Student: The target is the cyanophage baseplate Pam3 plug gp18 domain-containing protein from Listeria: MAIREYLPVDIDDIPERFDVDIEDETFIFQVNYNMSQKYYTIDLYSSDEDPIMLGEKLVLNESLWEGIYDERLPAPTLIPMDESGLAKAITPDNFMKTVFIFFDNIVQDLEPTLGEGDSDG

The starting nanobody, numbered sequentially along its chain, is: EVQLVESGGGVVQPGGSLRLSCAASGFTSVPQVMYWYRQAAGIERELIASISKGGGTNLVDSVKGRFTISRDNSENTMYLQMNSLRAEDTGLYYCAATAKSGGRLNSYWGQGTLVTVSS

Predicted structure:
Amino acid sequence: MAIREYLPVDIDDIPERFDVDIEDETFIFQVNYNMSQKYYTIDLYSSDEDPIMLGEKLVLNESLWEGIYDERLPAPTLIPMDESGLAKAITPDNFMKTVFIFFDNIVQDLEPTLGEGDSDG
Amino acid sequence: EVQLVESGGGVVQPGGSLRLSCAASGFTSVPQVMYWYRQAAGIERELIASISKGGGTNLVDSVKGRFTISRDNSENTMYLQMNSLRAEDTGLYYCAATAKSGGRLNSYWGQGTLVTVSS
């Protein structure tokens, strides 16, 4: 299986907000943790800080925004998955250690942009 | 100001070992993810390994069991231990990283270090 790129969240900075380029489009992500209910959420904004989709719960093996057809969403599918095969849920003990939000880019495998983006996608 | 500098490439016999290093400097904080890419002649650059700040690693199947990726966050250096080298491992090995600067995730690339596995 080819290695997949993932959203490089810094779990030490949650709630974390950052700009990131995905497929030549800039998005603002905010990663939050709900202490009461013990789950992570994603807030997604356009580069102009207009909300696109707020409060999306991260669920292991479920794509973000599953079944939602909105042209403002990032082109690749984002899906939290466990490379270890052992996780039952996404927790502070496994997030960004064995559980990652992978990009599942089914559109194309373009050459990477040096100084931009993560890797060949 | 931001630099990634690879070292440790060279000529080695099949079955031999090399250890690559990637020294990161000029970052305001430890990069969230660091990567090794490999490019052989006439082939597109291939992501072969990644390691997160928290130590999570991913390696492509063709190098699993032979290569080990590690990092030392206190020295801001990443390593690739390459064992049981084969001719098909020959290529230019690049270090890459993602890190925040001014609230934006950016990608950074090194110049590459050449690995030649020849009999």

Tutor: All structures here are computed models, and the binding outcomes are predicted from them, not measured.

Student: The first variant has isoleucine in place of Lys100 and tyrosine in place of Gly103, both in the binder's CDR3. The start has no reliable pose, so their contacts are unknown. Is the pair expected to increase affinity?

Tutor: No, a decrease is expected. The variant has no reliable pose either, so contacts cannot explain why.

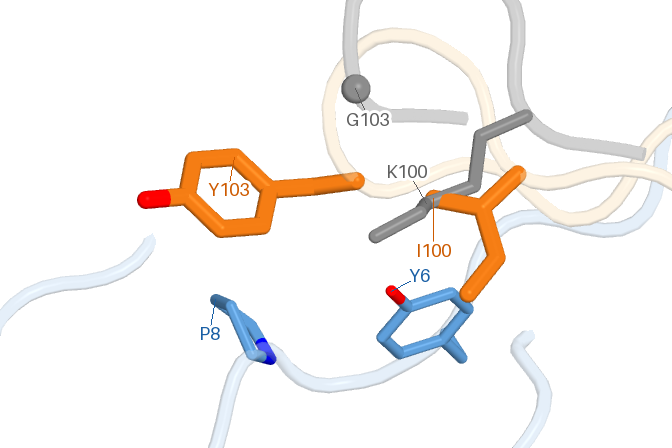
Isoleucine in place of Lys100 and tyrosine in place of Gly103, with old side chains gray, new ones orange, and target Tyr6 and Pro8 blue. These views use one predicted model apiece and draw its polar contacts as dashes; the text goes by what most predictions agree on, which may be fewer bonds.

Student: Does leucine in place of Arg104, also in CDR3, leave predicted affinity intact?

Tutor: No, predicted affinity drops, again without a trustworthy pose to interpret. The start remains the incumbent.

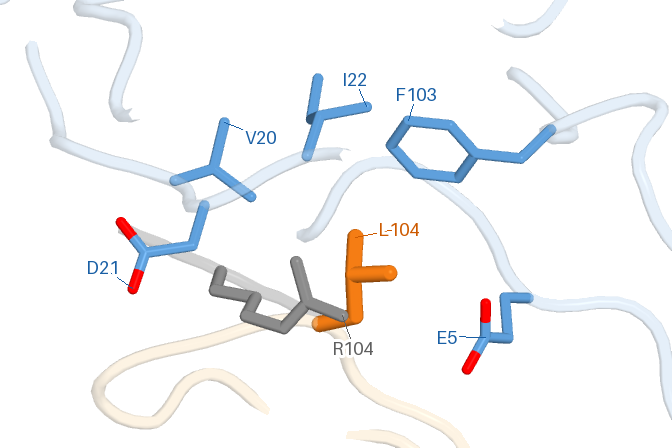
Leucine in place of Arg104, with target Glu5, Val20, Asp21 and Ile22.

Student: Good or bad for modelled binding: asparagine in place of Ser52, in CDR2?

Tutor: Good, by a large predicted margin, and this becomes the incumbent. The binder now has a credible pose, with Asn52 hydrogen bonding to target Tyr6 and the backbone of target Met96. An amide reaches farther than serine's hydroxyl, which probably lets it bridge both partners.

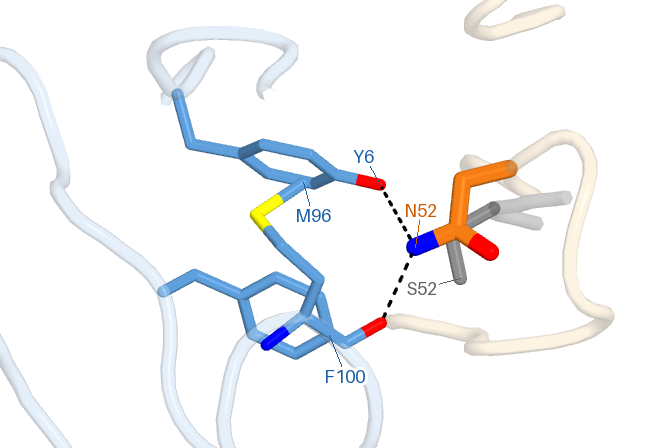
Asparagine in place of Ser52, with target Tyr6, Met96 and Phe100.

Student: Binder Lys100 now forms salt bridges with target Asp10 and Glu16, rests against Phe18 and hydrogen bonds to the backbone of Pro8. Would you expect histidine in place of Lys100 to push affinity up or down?

Tutor: Sharply down, in the prediction, and the pose becomes uncertain. Histidine is shorter and mostly neutral, so it probably cannot serve those two carboxylates.

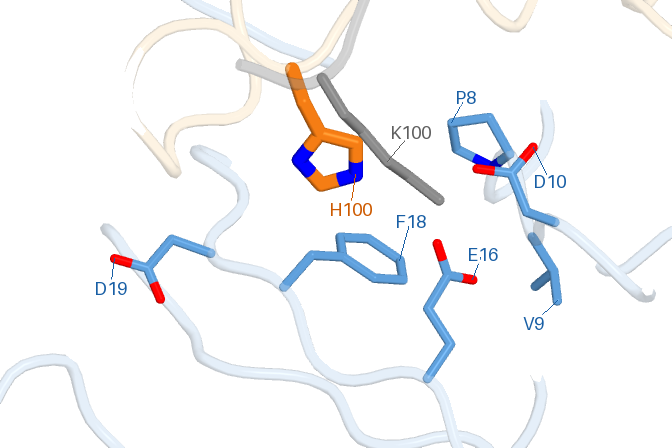
Histidine in place of Lys100, with target Pro8, Asp10, Glu16 and Phe18.

Student: Asn58 in CDR2 lies against target Ile3, Glu83 and Phe100. Is the variant with tyrosine in place of Asn58 predicted to bind worse than the incumbent?

Tutor: Yes, far worse, with no dependable pose. A rigid aromatic ring may be hard to accommodate there.

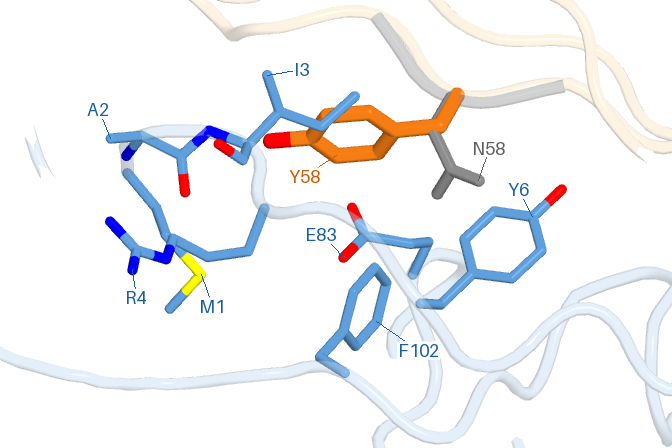
Tyrosine in place of Asn58, with target Ile3, Tyr6 and Glu83.

Student: Val33 in CDR1 touches target Tyr6 and Pro8. Leu105 in CDR3 contacts target Pro8, Val20 and Leu114, and pairs backbones with Asp19. What's the likely effect of isoleucine in place of Val33 with tryptophan in place of Leu105?

Tutor: A large predicted loss in binding, and no settled pose. Enlarging two neighbours of target Pro8 may crowd it, though this variant cannot apportion the blame.

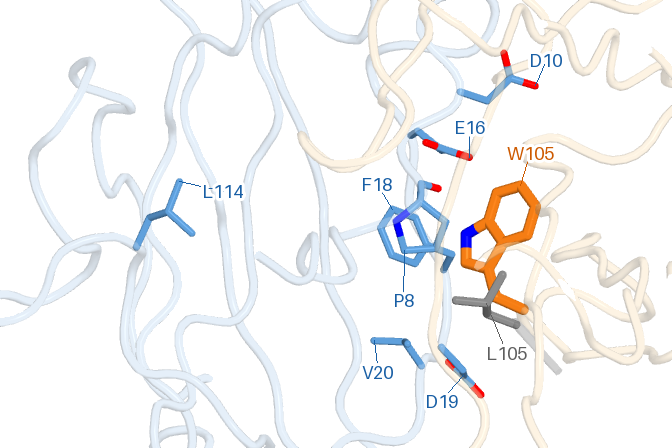
Tryptophan in place of Leu105, with target Pro8, Asp19, Val20 and Leu114.

Student: At those same sites, is isoleucine in place of Val33 with glutamine in place of Leu105 expected to increase affinity?

Tutor: No, a decrease is expected, though a less severe one. Ile33 retains valine's contacts. Gln105 touches target Pro8 and Val20 but loses Leu114 and the backbone bond to Asp19. A polar amide may suit this greasy patch poorly, but either mutation could contribute.

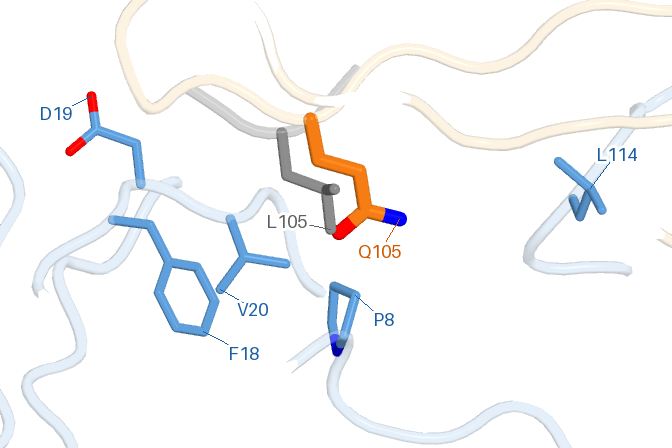
Glutamine in place of Leu105, with target Pro8, Asp19, Val20 and Leu114.

Student: Ser107 in CDR3 hydrogen bonds to the backbone of target Leu114. Does tryptophan in place of Ser107 leave predicted affinity intact?

Tutor: No, it falls steeply in the prediction, and the binder cannot be placed reliably. The broad ring may fit badly while offering nothing to replace serine's bond.

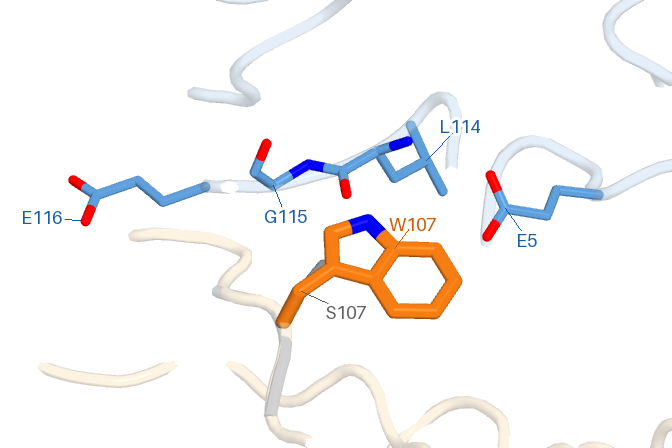
Tryptophan in place of Ser107, with target Glu5, Leu114 and Glu116.

Student: Good or bad for modelled binding, then: arginine in place of Ser107?

Tutor: Good, the prediction says, so Arg107 joins Asn52 in the incumbent. It forms a salt bridge with target Glu5 and leans on Pro112, while binder Tyr35 gains contact with that same glutamate. A flexible, positive side chain seems to suit this acidic neighbourhood, so size alone is probably not tryptophan's problem.

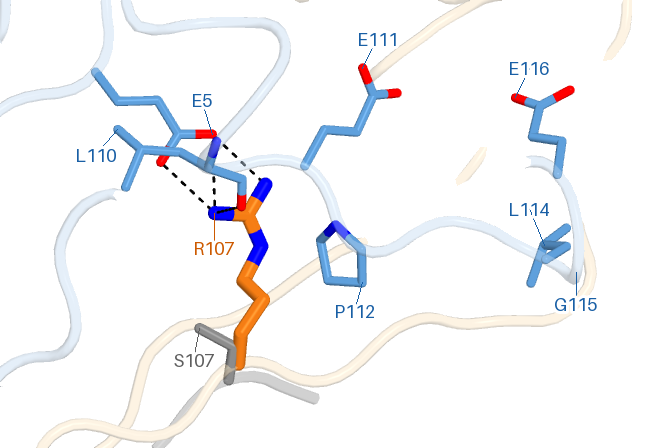
Arginine in place of Ser107, with target Glu5, Pro112 and Glu116.

Student: In this incumbent, Asn58 touches target Ile3 and Glu83, while Leu105 touches target Pro8 and Val20 and pairs backbones with Asp19. Would you expect arginine in place of Asn58 with threonine in place of Leu105 to push affinity up or down?

Tutor: Neither, it seems: predicted binding is about the same, and the incumbent stays. Arg58 forms a salt bridge with target Glu83, bonds to the backbone of Arg4 and contacts Ile3, Tyr6, Phe100 and Phe102. Thr105 keeps target Val20 and adds hydrogen bonds with Asp19, leaving Pro8 to binder Thr98. However, binder Tyr35 loses target Glu5, and binder Lys100 loses its bridge to target Asp10. The gains and losses may cancel.

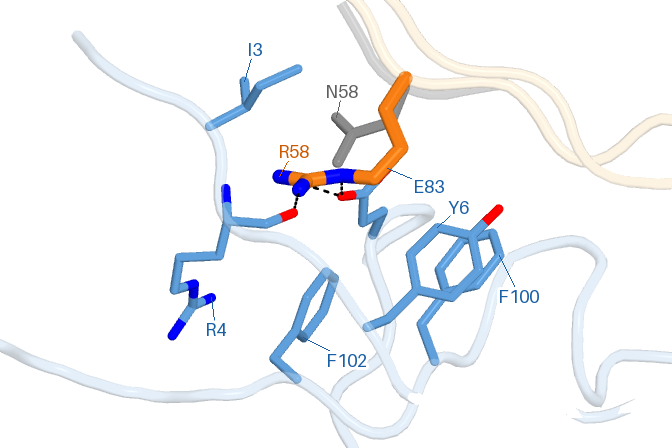
Arginine in place of Asn58, with target Ile3, Arg4, Tyr6 and Glu83.

Student: The incumbent's Val33 sits against target Tyr6. Is the variant with asparagine in place of Val33 predicted to bind worse?

Tutor: Yes, much worse, and no convincing pose remains. Asparagine is similar in size but polar, which suggests that a nonpolar surface matters beside that ring.

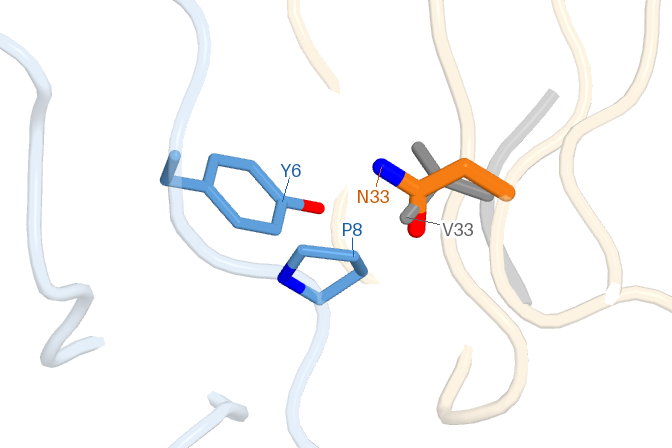
Asparagine in place of Val33, with target Tyr6 and Pro8.

Student: Binder Gly103 shares a backbone hydrogen bond with target Asp19. What's the likely effect of valine in place of Gly103?

Tutor: A large loss in predicted binding. The pose shifts, and Val103 instead pairs backbones with target Tyr6 and touches Pro8. Binder Gln32 loses its hydrogen bond to target Asp10, binder Tyr35 its contact with target Glu5, and binder Lys100 its bond to target Pro8. Glycine's small size or backbone freedom probably permits the original arrangement.

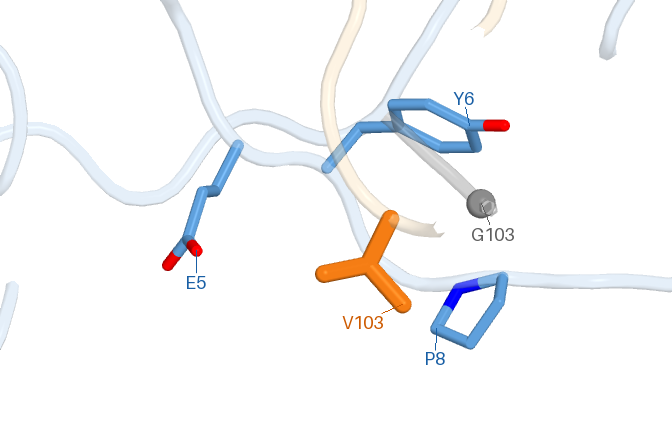
Valine in place of Gly103, with target Glu5, Tyr6 and Pro8.

Student: The incumbent's Lys100 still engages target Pro8, Asp10, Glu16 and Phe18. Is glutamate in place of Lys100 expected to increase affinity?

Tutor: No, a large decrease is expected, with no reliable pose. A negative charge would probably repel target Asp10 and Glu16. Together with histidine's result, this points to a need for a long, positive side chain.

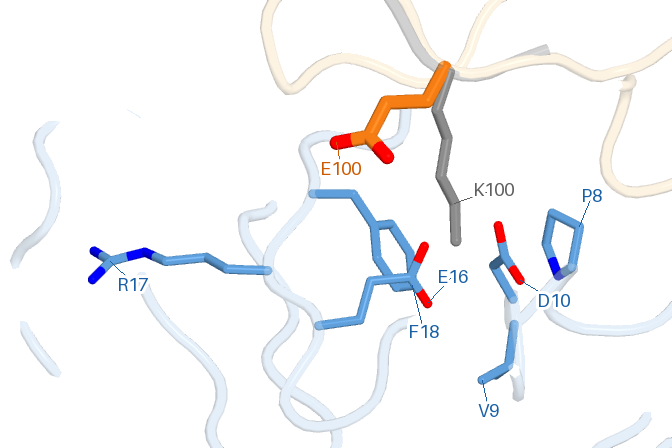
Glutamate in place of Lys100, with target Asp10, Glu16 and Phe18.

Student: Back beside target Tyr6, does isoleucine in place of Val33, on its own, leave predicted affinity intact?

Tutor: No, predicted affinity drops heavily. Ile33 touches target Tyr6 and Pro8, and binder Leu105 picks up target Phe18, but binder Tyr35 and Tyr37 both lose their hold on target Glu5. Even an extra methyl group may disturb the fit nearby. This mutation could therefore share the blame in the earlier pairs, although those lack Arg107.

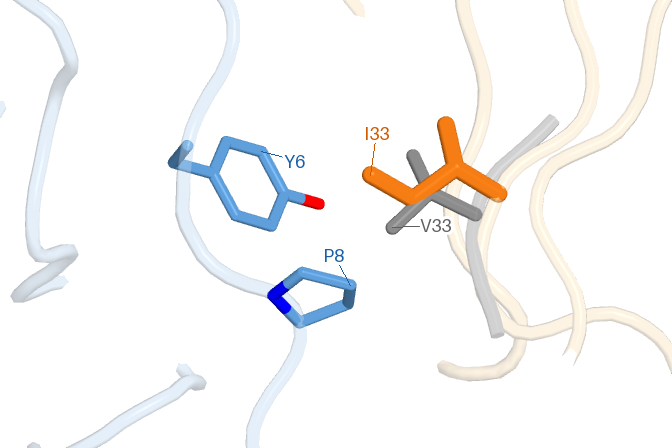
Isoleucine in place of Val33, with target Tyr6 and Pro8.

Student: Leu59 in CDR2 only grazes target Ile3, and Thr98 in CDR3 hardly reaches target Pro8. Good or bad for modelled binding: tyrosine in place of Leu59 with serine in place of Thr98?

Tutor: Good: predicted binding improves, and both enter the incumbent. Tyr59 still only grazes target Ile3, and Ser98 just brushes target Leu114. These contacts do not explain the gain, and neither mutation can be credited alone.

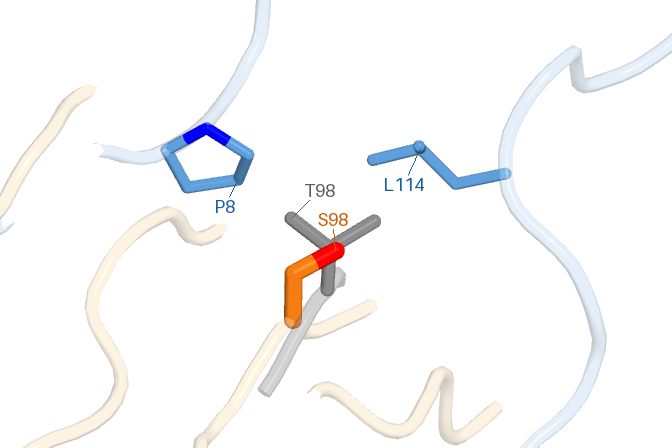
Serine in place of Thr98, with target Pro8 and Leu114.

Student: Binder Asn52 hydrogen bonds to target Tyr6 and the backbone of Met96. Would you expect arginine in place of Asn52 to push affinity up or down?

Tutor: Far down, by prediction. Arg52 bonds to target Tyr6, lies against it and Phe100, and forms a salt bridge with Glu83, but the Met96 bond disappears and the pose moves. Target Pro8 gains binder Gln32 but loses binder Val33, and binder Tyr37 loses its bond to target Glu5. The longer side chain seems to make its contacts at the expense of the wider fit.

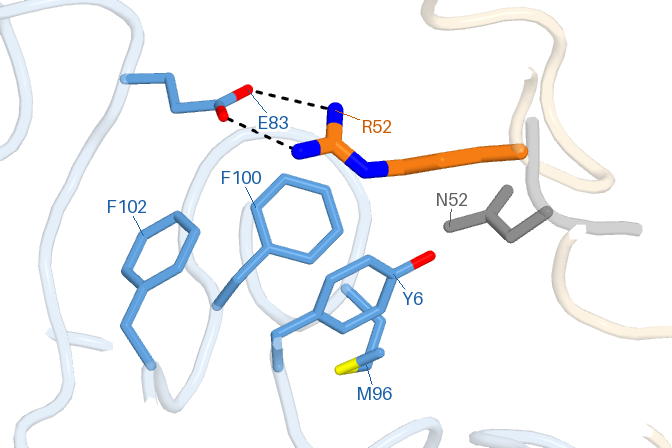
Arginine in place of Asn52, with target Tyr6, Glu83, Met96 and Phe100.

Student: Which design comes out best overall?

Tutor: The one carrying Asn52, Tyr59, Ser98 and Arg107, which has a confident modelled interface and is predicted to bind far better than the start: EVQLVESGGGVVQPGGSLRLSCAASGFTSVPQVMYWYRQAAGIERELIASINKGGGTNYVDSVKGRFTISRDNSENTMYLQMNSLRAEDTGLYYCAASAKSGGRLNRYWGQGTLVTVSS

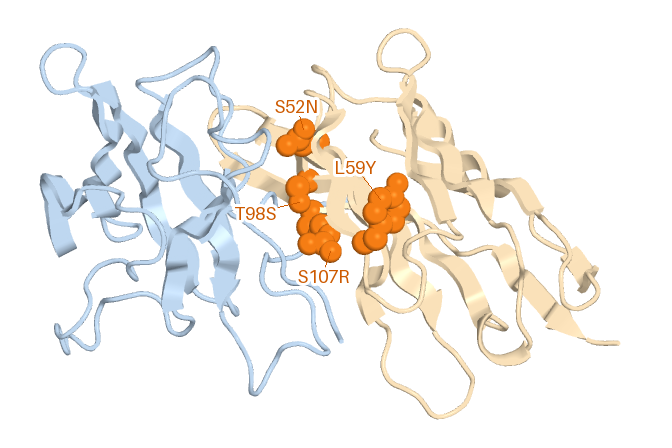
The whole final complex, with the target pale blue, the binder pale orange and side chains that differ from the start as orange spheres.

Student: What does this target want from a binder?

Tutor: The predictions favor asparagine at binder position 52, linking target Tyr6 and the Met96 backbone. They also favor long, positive side chains facing the target's acids: Lys100 at target Glu16 and Arg107 at target Glu5. In the final model, binder Lys53 pairs with target Asp10, and binder Tyr35 and Tyr37 also hold target Glu5, though no variant tests those three.

For close fit, they favor valine at 33 against target Tyr6 and Pro8, and glycine at 103, whose backbone pairs with target Asp19. Leucine at 105 extends that pairing and covers target Pro8, Val20 and Leu114, although threonine there is tolerated alongside Arg58. Tyr59 and Ser98 are supported only as a pair.

The predictions argue against removing the positive charge at 100, enlarging 33, 52 or 103, making 33 polar, or putting bulky aromatic rings at 58, 107 and probably 105. They also prefer arginine to leucine at 104. Added contacts bring no predicted gain here when they displace the surrounding network.